Designing a nanobody against a YafQ family toxin

The target is a bacterial type II toxin-antitoxin system YafQ family toxin, or possibly one domain of it.

Target sequence: MKSIRRSTQFKKDYKRIKKSCKNIAELRQVINKLANDEELEPKYRDHALVGNYSGCRECHIEPDWLLIYKNSITELALIRTGSHSELF

Starting nanobody, numbered sequentially along the chain: QVQLQESGGGLVQAGGSLRLSCAASGRTSSIADMGWFRKAPGKEREFVAAIDLDDGKIYYADSVKGRFAFSRDNAKNTVYLQMNSLKPEDTAVYYCVAAFLDDADSRPESYYDYWGQGTQVTVSS

Backbone model:
């Protein structure tokens, strides 16, 4: 499992998610797969982003719960997480 | 990779005290949560205490509240568990644990990504 880096904004986003009734276990499962370079199932709709998040990818933990990340050879950077309206 | 090394276990009489230490090494910037689990003979592993490394909030199992005190030394990537008023039922192997995400309300053992080898604590009457 490669190193995982959490951005300052991801840490704030995550504190907000923890206060909701969200399935944290599913987020952890997706992050584990990404950190091990495993392919995500189609339901997560993983894809590249453009614009302000150029160089990032996003996937959907739930339909309106996104994880924005950068996955390099040496590390997985967790950039943002939350609803589409919160992140865009 | 993160490695965890426990120390400070041993044999102590009931009512006594021990201080456990856990030093983290490797890619420690990945760690968001550190804590302790214990495994007593014939029982499942149980949560003891943990700290959210981002905000410093400390959590205790009800069975140890008021008797155990968790602390950390950021300069050394080390956490401590001061165990006071020890009882025979505290006898267990104590594992240092760490995770790349903390949990809001519960800390099941499956949440922790890194485990130490464990240190034996034995409390005699």
């Amino acid at each position: 499992m490669k190193s995982i880096r959490r951005s300052t904004q991801f840490k704030k986003d995550y504190k907000r998610i923890k206060k909701s009734c969200k399935n944290i276990a599913e987020l952890r499962q997706v992050i584990n797969k990404l950190a091990n370079d495993e392919e995500l199932e189609p339901k997560y709709r993983d894809h590249a982003l453009v614009g302000n998040y150029s160089g990032c990818r996003e996937c959907h933990i739930e339909p309106d719960w996104l994880l924005i990340y950068k996955n390099s050879i040496t590390e997985l950077a967790l950039i943002r997480t939350g609803s589409h309206s919160e992140l865009f | 990779q993160v490695q965890l090394q426990e120390s400070g276990g041993g044999l102590v009489q009931a009512g006594g005290s021990l201080r456990l230490s856990c030093a983290a090494s490797g890619r420690t910037s990945s760690i968001a949560d550190m804590g302790w689990f214990r495994k007593a003979p014939g029982k499942e592993r149980e949560f003891v205490a943990a700290i959210d490394l981002d905000d410093g909030k400390i959590y205790y199992a009800d069975s140890v509240k008021g008797r155990f005190a968790f602390s950390r030394d950021n300069a050394k990537n080390t956490v401590y568990l001061q165990m006071n008023s020890l009882k025979p039922e505290d006898t267990a192997v104590y594992y240092c644990v760490a995770a790349f995400l903390d949990d809001a309300d519960s800390r099941p053992e499956s949440y922790y990504d890194y485990w130490g080898q464990g240190t034996q604590v034995t409390v005699s009457s």

Every structure and binding outcome here is a computed prediction, and none has been measured in the laboratory.

Trial 1 applies R27S+D113N to the starting nanobody. In CDR1, R27 rests against target S3, and in CDR3, D113 forms a salt bridge with target R28. Predicted affinity increases, and the double mutant becomes the parent sequence, the best so far and the basis for further mutations. S27 only grazes S3, N113 lies against target M1, and binder D54 loses its contacts with target K11. With salt bridges lost, the contacts do not explain the gain, and neither mutation can be credited alone.

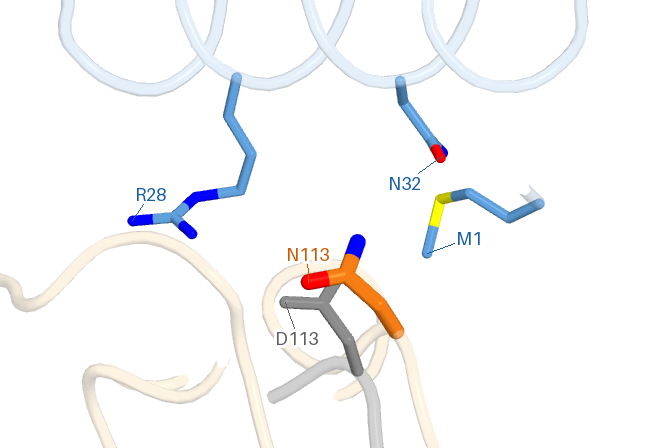
D113N with target M1, R28 and N32, with the old side chain in gray, the new one in orange and target residues in blue. Dashes in these pictures mark polar contacts in a single prediction; only those that persist from model to model count as bonds in the text.

Trial 2 is L101Y in CDR3. The leucine sits among target F10, Y14, L27, R28 and I31, all helical residues, and its backbone hydrogen bonds to R28. Predicted affinity decreases sharply, and the variant has no reliable placement on the target. The site is largely hydrophobic, and a likely explanation is that it fits leucine closely and cannot accommodate a longer, rigid ring with a polar tip.

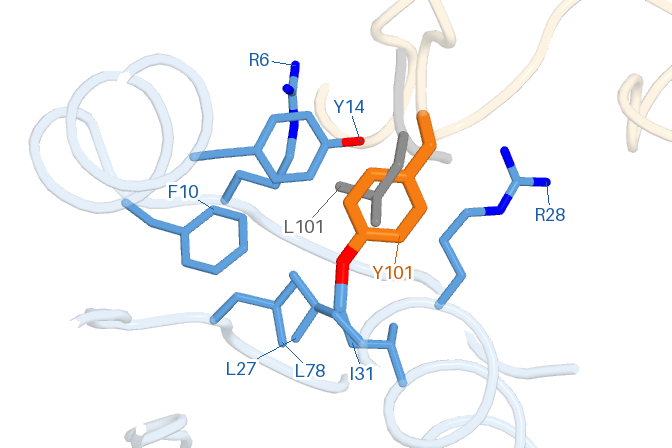
L101Y with target R6, F10, Y14, L27, R28, I31 and L78.

Trial 3 combines D54K+Y111P. D54 in CDR2 forms a salt bridge with target R6, while Y111 in CDR3 lies against target R28 and hydrogen bonds to it through the backbone. The result is a large decrease in predicted affinity, with no dependable model of the complex. Lysine would put a positive charge beside an arginine, and proline could distort the backbone that holds R28. Either or both may be responsible.

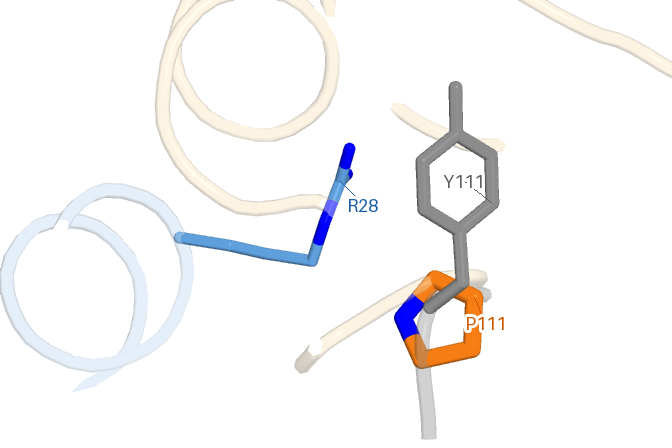
Y111P near target R28, with the variant overlaid on the earlier design's pose.

Trial 4 is S27A, at a CDR1 serine that only brushes target S3. Predicted affinity is essentially unchanged, so the parent sequence keeps S27. Alanine makes the same faint contact, which suggests that the serine hydroxyl contributes little here.

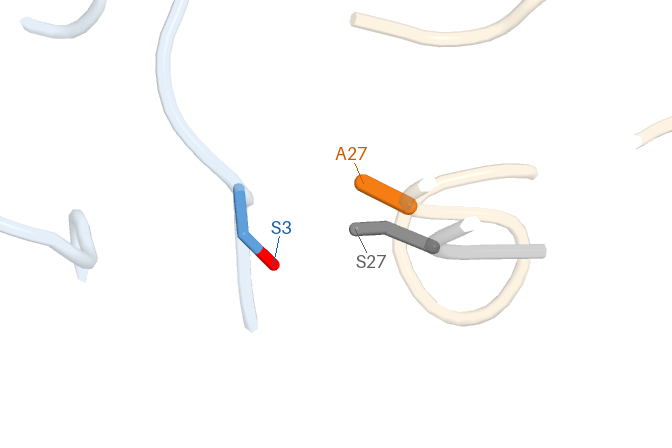
S27A beside target S3.

Trial 5 pairs S30V+D102V. S30 in CDR1 hydrogen bonds to the backbone of target I4, on a strand. D102 in CDR3 has a backbone hydrogen bond to target Y14 and a salt bridge with target K18. Predicted affinity decreases, and the binding arrangement becomes uncertain. Valine's side chain can form neither hydrogen bonds nor salt bridges, so both positions may lose a polar interaction, though the trial does not separate their costs.

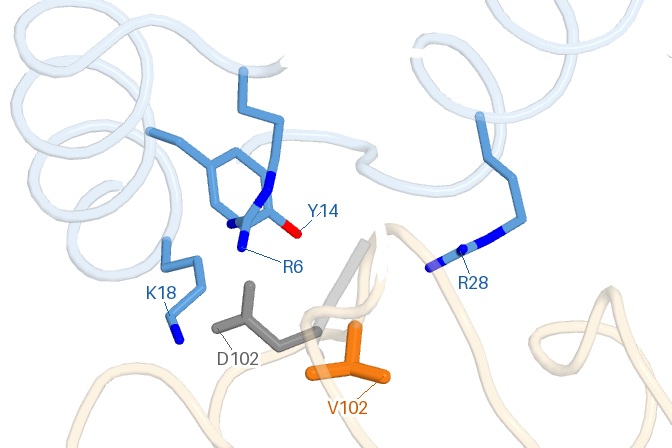
D102V with target R6, Y14, K18 and R28.

Trial 6 makes I31V in the binder's CDR1, where the isoleucine has only marginal contact with target R6. There is no appreciable change in predicted affinity, and the mutation is not kept. V31 makes a backbone hydrogen bond to R6, as isoleucine did in the starting design. A main-chain contact is available to either residue, so the extra carbon of isoleucine probably matters little.

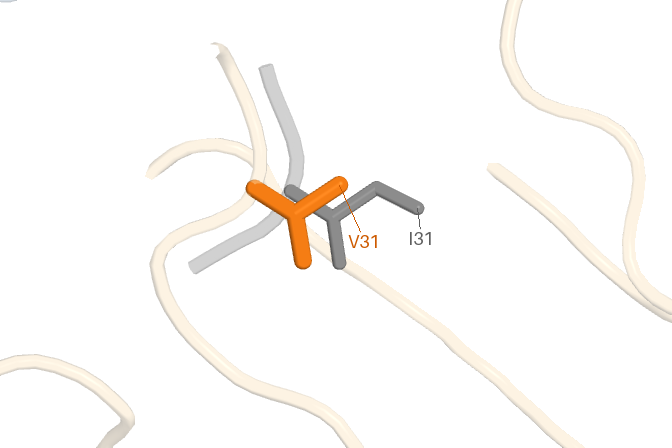
I31V in the binder, with no target residue near enough to be drawn.

Trial 7 introduces A32L+N113S. Binder A32 in CDR1 just reaches target R6, and N113 rests on target M1. Predicted affinity decreases. S113 keeps the M1 contact, L32 presses against R6, and binder S29 gains a backbone hydrogen bond to R6, but the salt bridge from binder D54 to R6 disappears. The leucine may be drawing the arginine away from its charged partner, although a cost from N113S cannot be excluded.

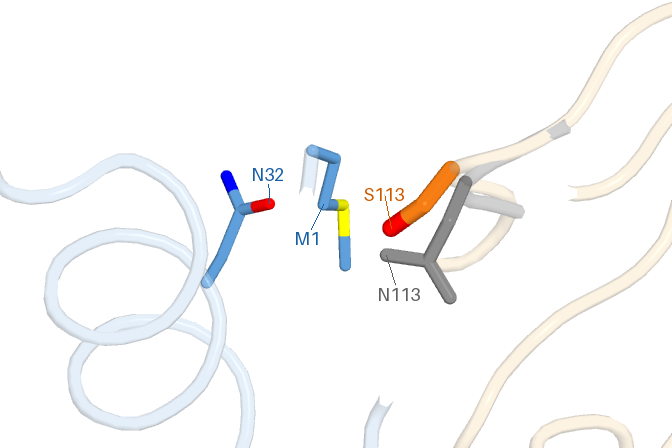
N113S with target M1 and N32.

Trial 8 is A32I alone, replacing the same alanine at the edge of target R6. Here predicted affinity also decreases. Isoleucine lies against R6, and the D54 salt bridge is again lost. Two different large side chains at binder position 32 now coincide with the same loss, which suggests that bulk here interferes with the charge pair. Added contact can cost more than it brings.

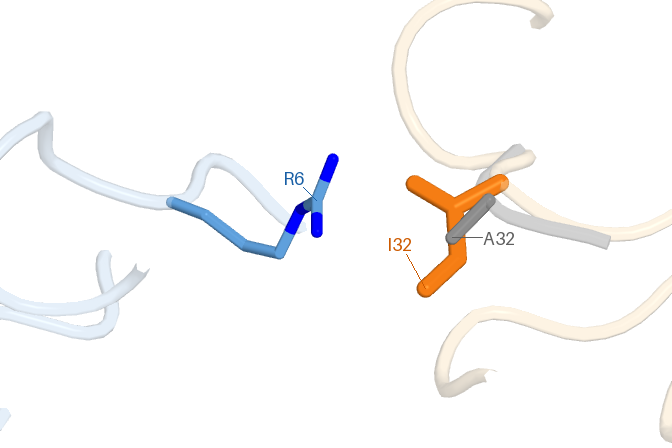
A32I beside target R6.

Trial 9 is F100L in CDR3. The phenylalanine spans target M1, I4, I31 and N32, linking the start of the chain to a helix. With leucine, predicted affinity decreases. Of those contacts only I4 remains, and binder S30 also loses its hydrogen bond to the I4 backbone. Hydrophobic character alone appears insufficient: the broad ring probably covers a surface that leucine cannot, and may help hold CDR1 in place.

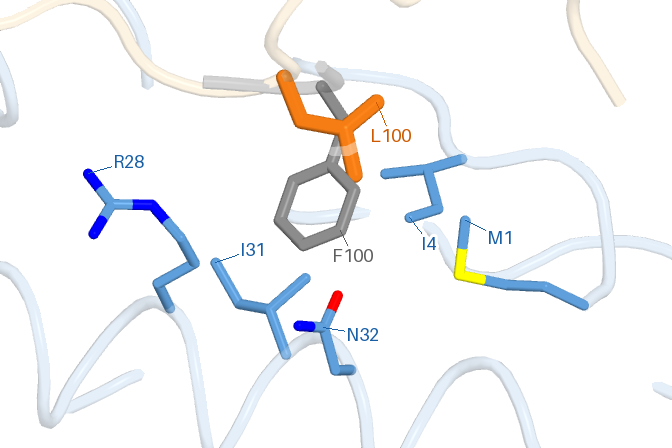
F100L with target M1, I4, R28, I31 and N32.

Trial 10 tests F100L+Y111F. In the parent sequence, F100 covers target M1, I4, I31 and N32, and Y111 holds target R28 through packing and a backbone hydrogen bond. Predicted affinity decreases, and no trustworthy complex emerges. F100L is already unfavorable by itself, so removing the tyrosine hydroxyl evidently does not rescue it. The effect of Y111F alone remains unknown.

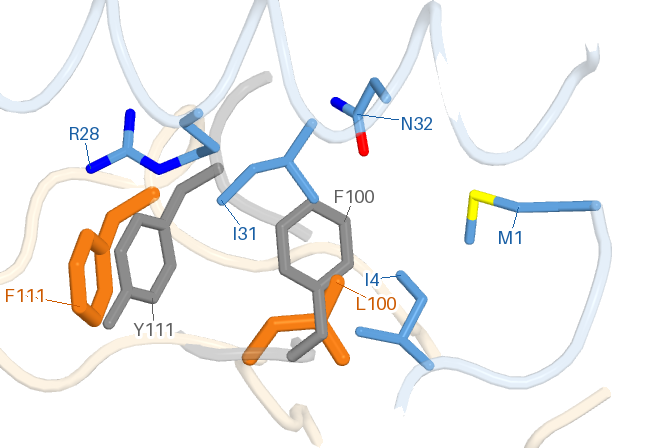
F100L+Y111F with target M1, I4, R28, I31 and N32.

Trial 11 is A99S, at a CDR3 alanine in slight contact with target R28. Predicted affinity increases, and S99 enters the parent sequence. The serine hydrogen bonds to R28, and binder N113 gains a hydrogen bond to target N32. A hydroxyl adds very little bulk, so it plausibly gives the arginine a polar partner without crowding the neighboring F100 and L101.

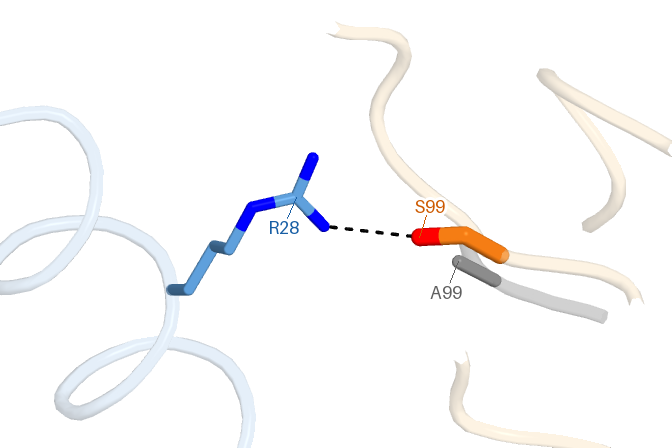
A99S beside target R28.

Trial 12 brings together S30P+Y111D. S30 now hydrogen bonds to target S3 and the I4 backbone and also packs against I4, while Y111 retains its packing and backbone hydrogen bond with target R28. A steep decrease in predicted affinity follows, and the binder's position is unresolved. Proline removes the hydroxyl and constrains CDR1, which could undo the attachment to the strand. Aspartate might seem a natural partner for R28, but its own effect cannot be read from this pair.

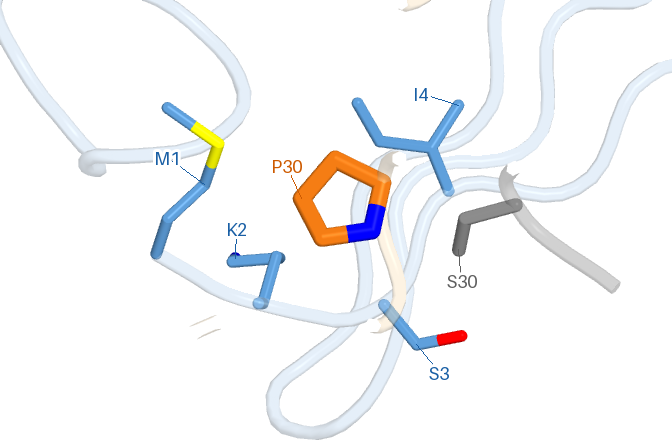
S30P with target M1, K2, S3 and I4.

Trial 13 changes that tyrosine alone, with Y111L, again at the packing contact and backbone hydrogen bond to target R28. Predicted affinity decreases. Leucine preserves both interactions, and binder D103 gains a salt bridge with R28. However, binder L101 loses its contact with target L27 and its backbone hydrogen bond to R28. The cost may come from a shift in how CDR3 seats L101, even though the mutated position keeps its contacts.

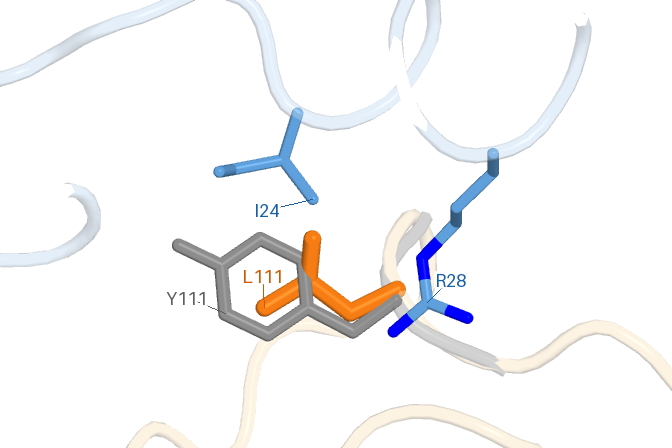
Y111L with target I24 and R28, with the old binder overlaid on the new pose.

Trial 14 is D102T+Y111A. D102 has its backbone hydrogen bond to target Y14 and salt bridge with target K18, and Y111 lies along target R28, bonded through its backbone. Predicted affinity increases, and both mutations are carried forward. T102 keeps the Y14 bond and hydrogen bonds to K18, while A111 keeps only the backbone bond to R28. As with Y111L, binder D103 pairs with R28 and L101 loses its backbone bond to it, but this time L101 keeps target L27 and adds contact with target I31. Better seating of L101 may explain the difference. Neither mutation is isolated, but together they show that the design can do without the charge at 102 and the ring at 111.

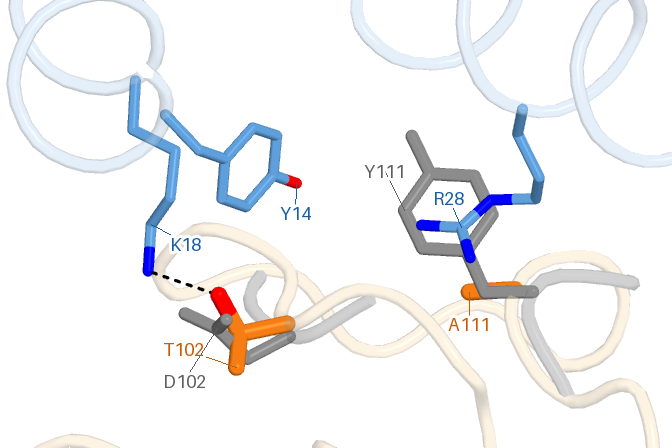
D102T+Y111A with target Y14, K18 and R28.

Trial 15 is Y114W, near the end of CDR3, where the tyrosine rests on target M1. Predicted affinity increases, so W114 joins the parent sequence. Tryptophan contacts the same methionine and acquires no new partner. Its larger ring system probably covers the flexible, nonpolar side chain more fully.

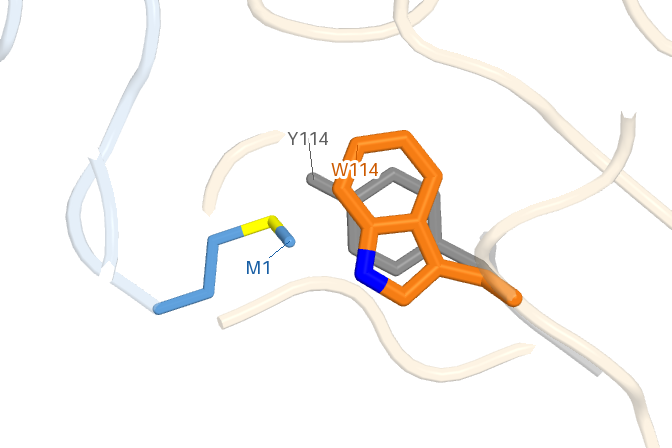
Y114W beside target M1.

Trial 16 is S30A, at the serine that hydrogen bonds to target S3 and the I4 backbone and packs against I4. Predicted affinity decreases. Alanine retains the packing but neither hydrogen bond. Binder S27 also loses contact with S3, and F100 with target M1, while an N113 hydrogen bond to target N32 reappears. This single mutation suggests that the hydroxyl secures CDR1 to the strand, consistent with the losses in the pairs containing S30V and S30P.

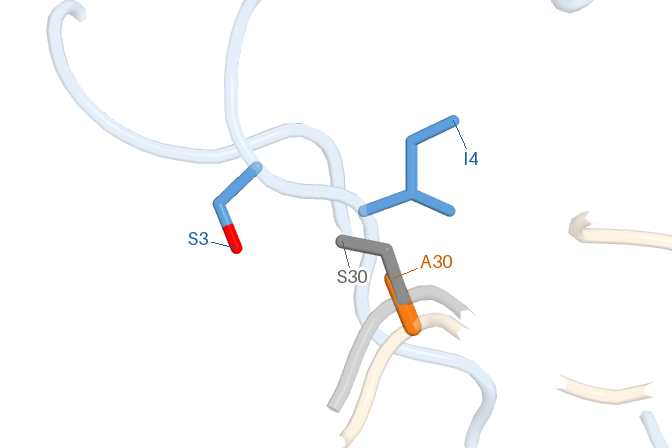
S30A with target S3 and I4.

Trial 17 makes S99T+L101D. In the current parent sequence S99 is only in light contact with target R28, and L101 is surrounded by target F10, Y14, L27, R28 and I31. Predicted affinity decreases greatly, leaving no credible binding arrangement. Aspartate is the likelier cause, because it would remove the leucine's packing and bury a charge among mostly nonpolar groups. S99T is not tested separately and may contribute.

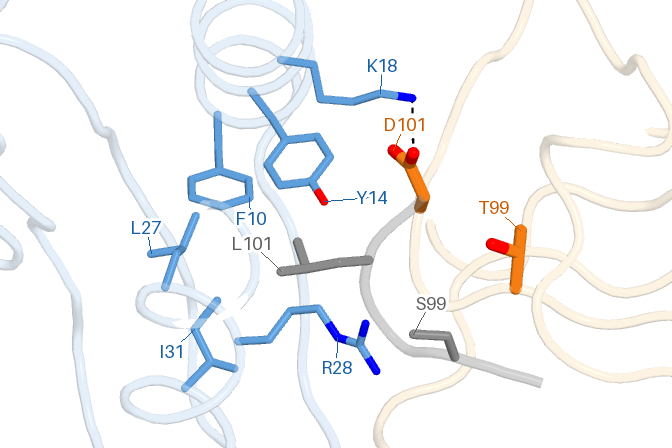
S99T+L101D with target F10, Y14, K18, L27, R28 and I31.

Trial 18 is E109S, at a CDR3 glutamate with no consistent target contact. Predicted affinity stays about level, and the parent sequence retains E109. Serine finds no lasting partner either. Belonging to a CDR does not by itself make a residue part of the interface.

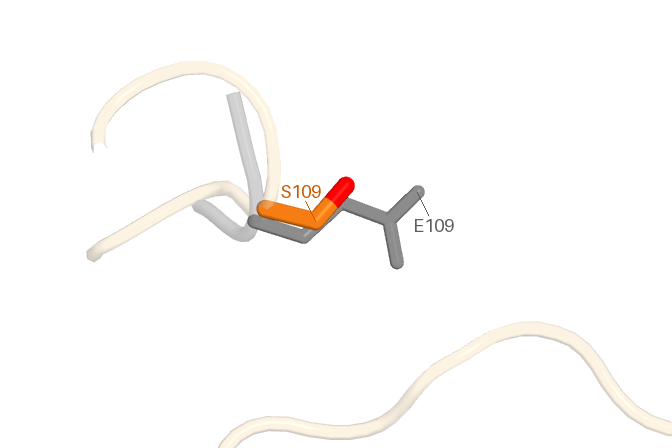
E109S in the binder, with no target residue within drawing distance.

Trial 19 is S27N, where the CDR1 serine now lies against target S3. The mutation leaves predicted affinity much the same and is not adopted. Asparagine also rests on S3, while binder S30 loses its hydrogen bond to that residue. Together with S27A, this suggests a tolerant position, and it hints that the S30 bond to S3 matters less than the one to the I4 backbone.

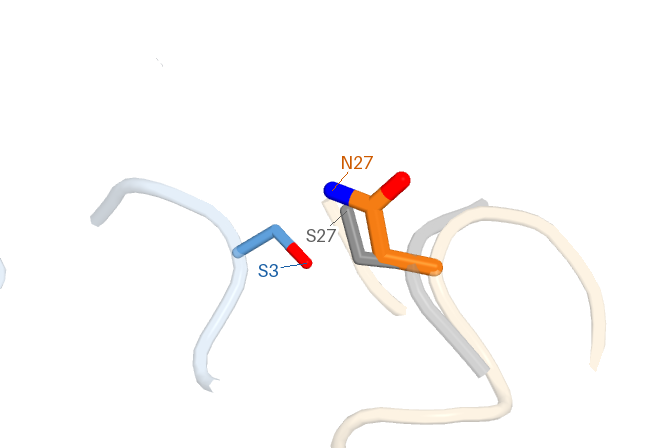
S27N beside target S3.

The best design overall is the parent sequence established in trial 15. It carries R27S+A99S+D102T+Y111A+D113N+Y114W, and its predicted affinity is far higher than that of the starting nanobody, with a confidently modelled interface.

Final sequence: QVQLQESGGGLVQAGGSLRLSCAASGSTSSIADMGWFRKAPGKEREFVAAIDLDDGKIYYADSVKGRFAFSRDNAKNTVYLQMNSLKPEDTAVYYCVASFLTDADSRPESAYNWWGQGTQVTVSS

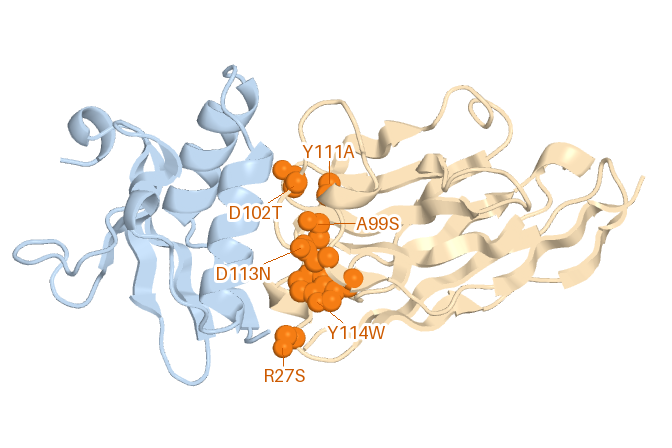
The whole final complex, with the target in pale blue, the binder in pale orange and side chains that differ from the start as orange spheres.

For this target, the predictions favor a hydrophobic center supplied by CDR3. Binder position 100 suits a broad aromatic ring across target M1, I4, R28, I31 and N32. Position 101 suits leucine, fitted among target F10, Y14, L27, R28 and I31. At 114, tryptophan is preferred to tyrosine over target M1.

Around that center, they favor small, well-placed polar groups. Binder S30 bonds to the target strand at S3 and I4, and D54 pairs with target R6, with a small residue at binder position 32 apparently leaving room. Serine is preferred to alanine at 99, although its hydrogen bond to target R28 does not persist. T102 and A111 are favored as a pair, holding target Y14 and R28 through their backbones. Target K18 is met by T102 and, in the final model, by a salt bridge from binder D52, which no trial changes. Binder positions 27, 31 and 109 tolerate the single mutations tried.

The predictions argue against shrinking F100 to leucine, putting tyrosine at 101, removing the hydroxyl at 30, enlarging A32 and placing leucine at 111. On the weaker evidence of paired mutations, they also disfavor a negative charge at 101, a positive charge at 54 and proline at 30 or 111.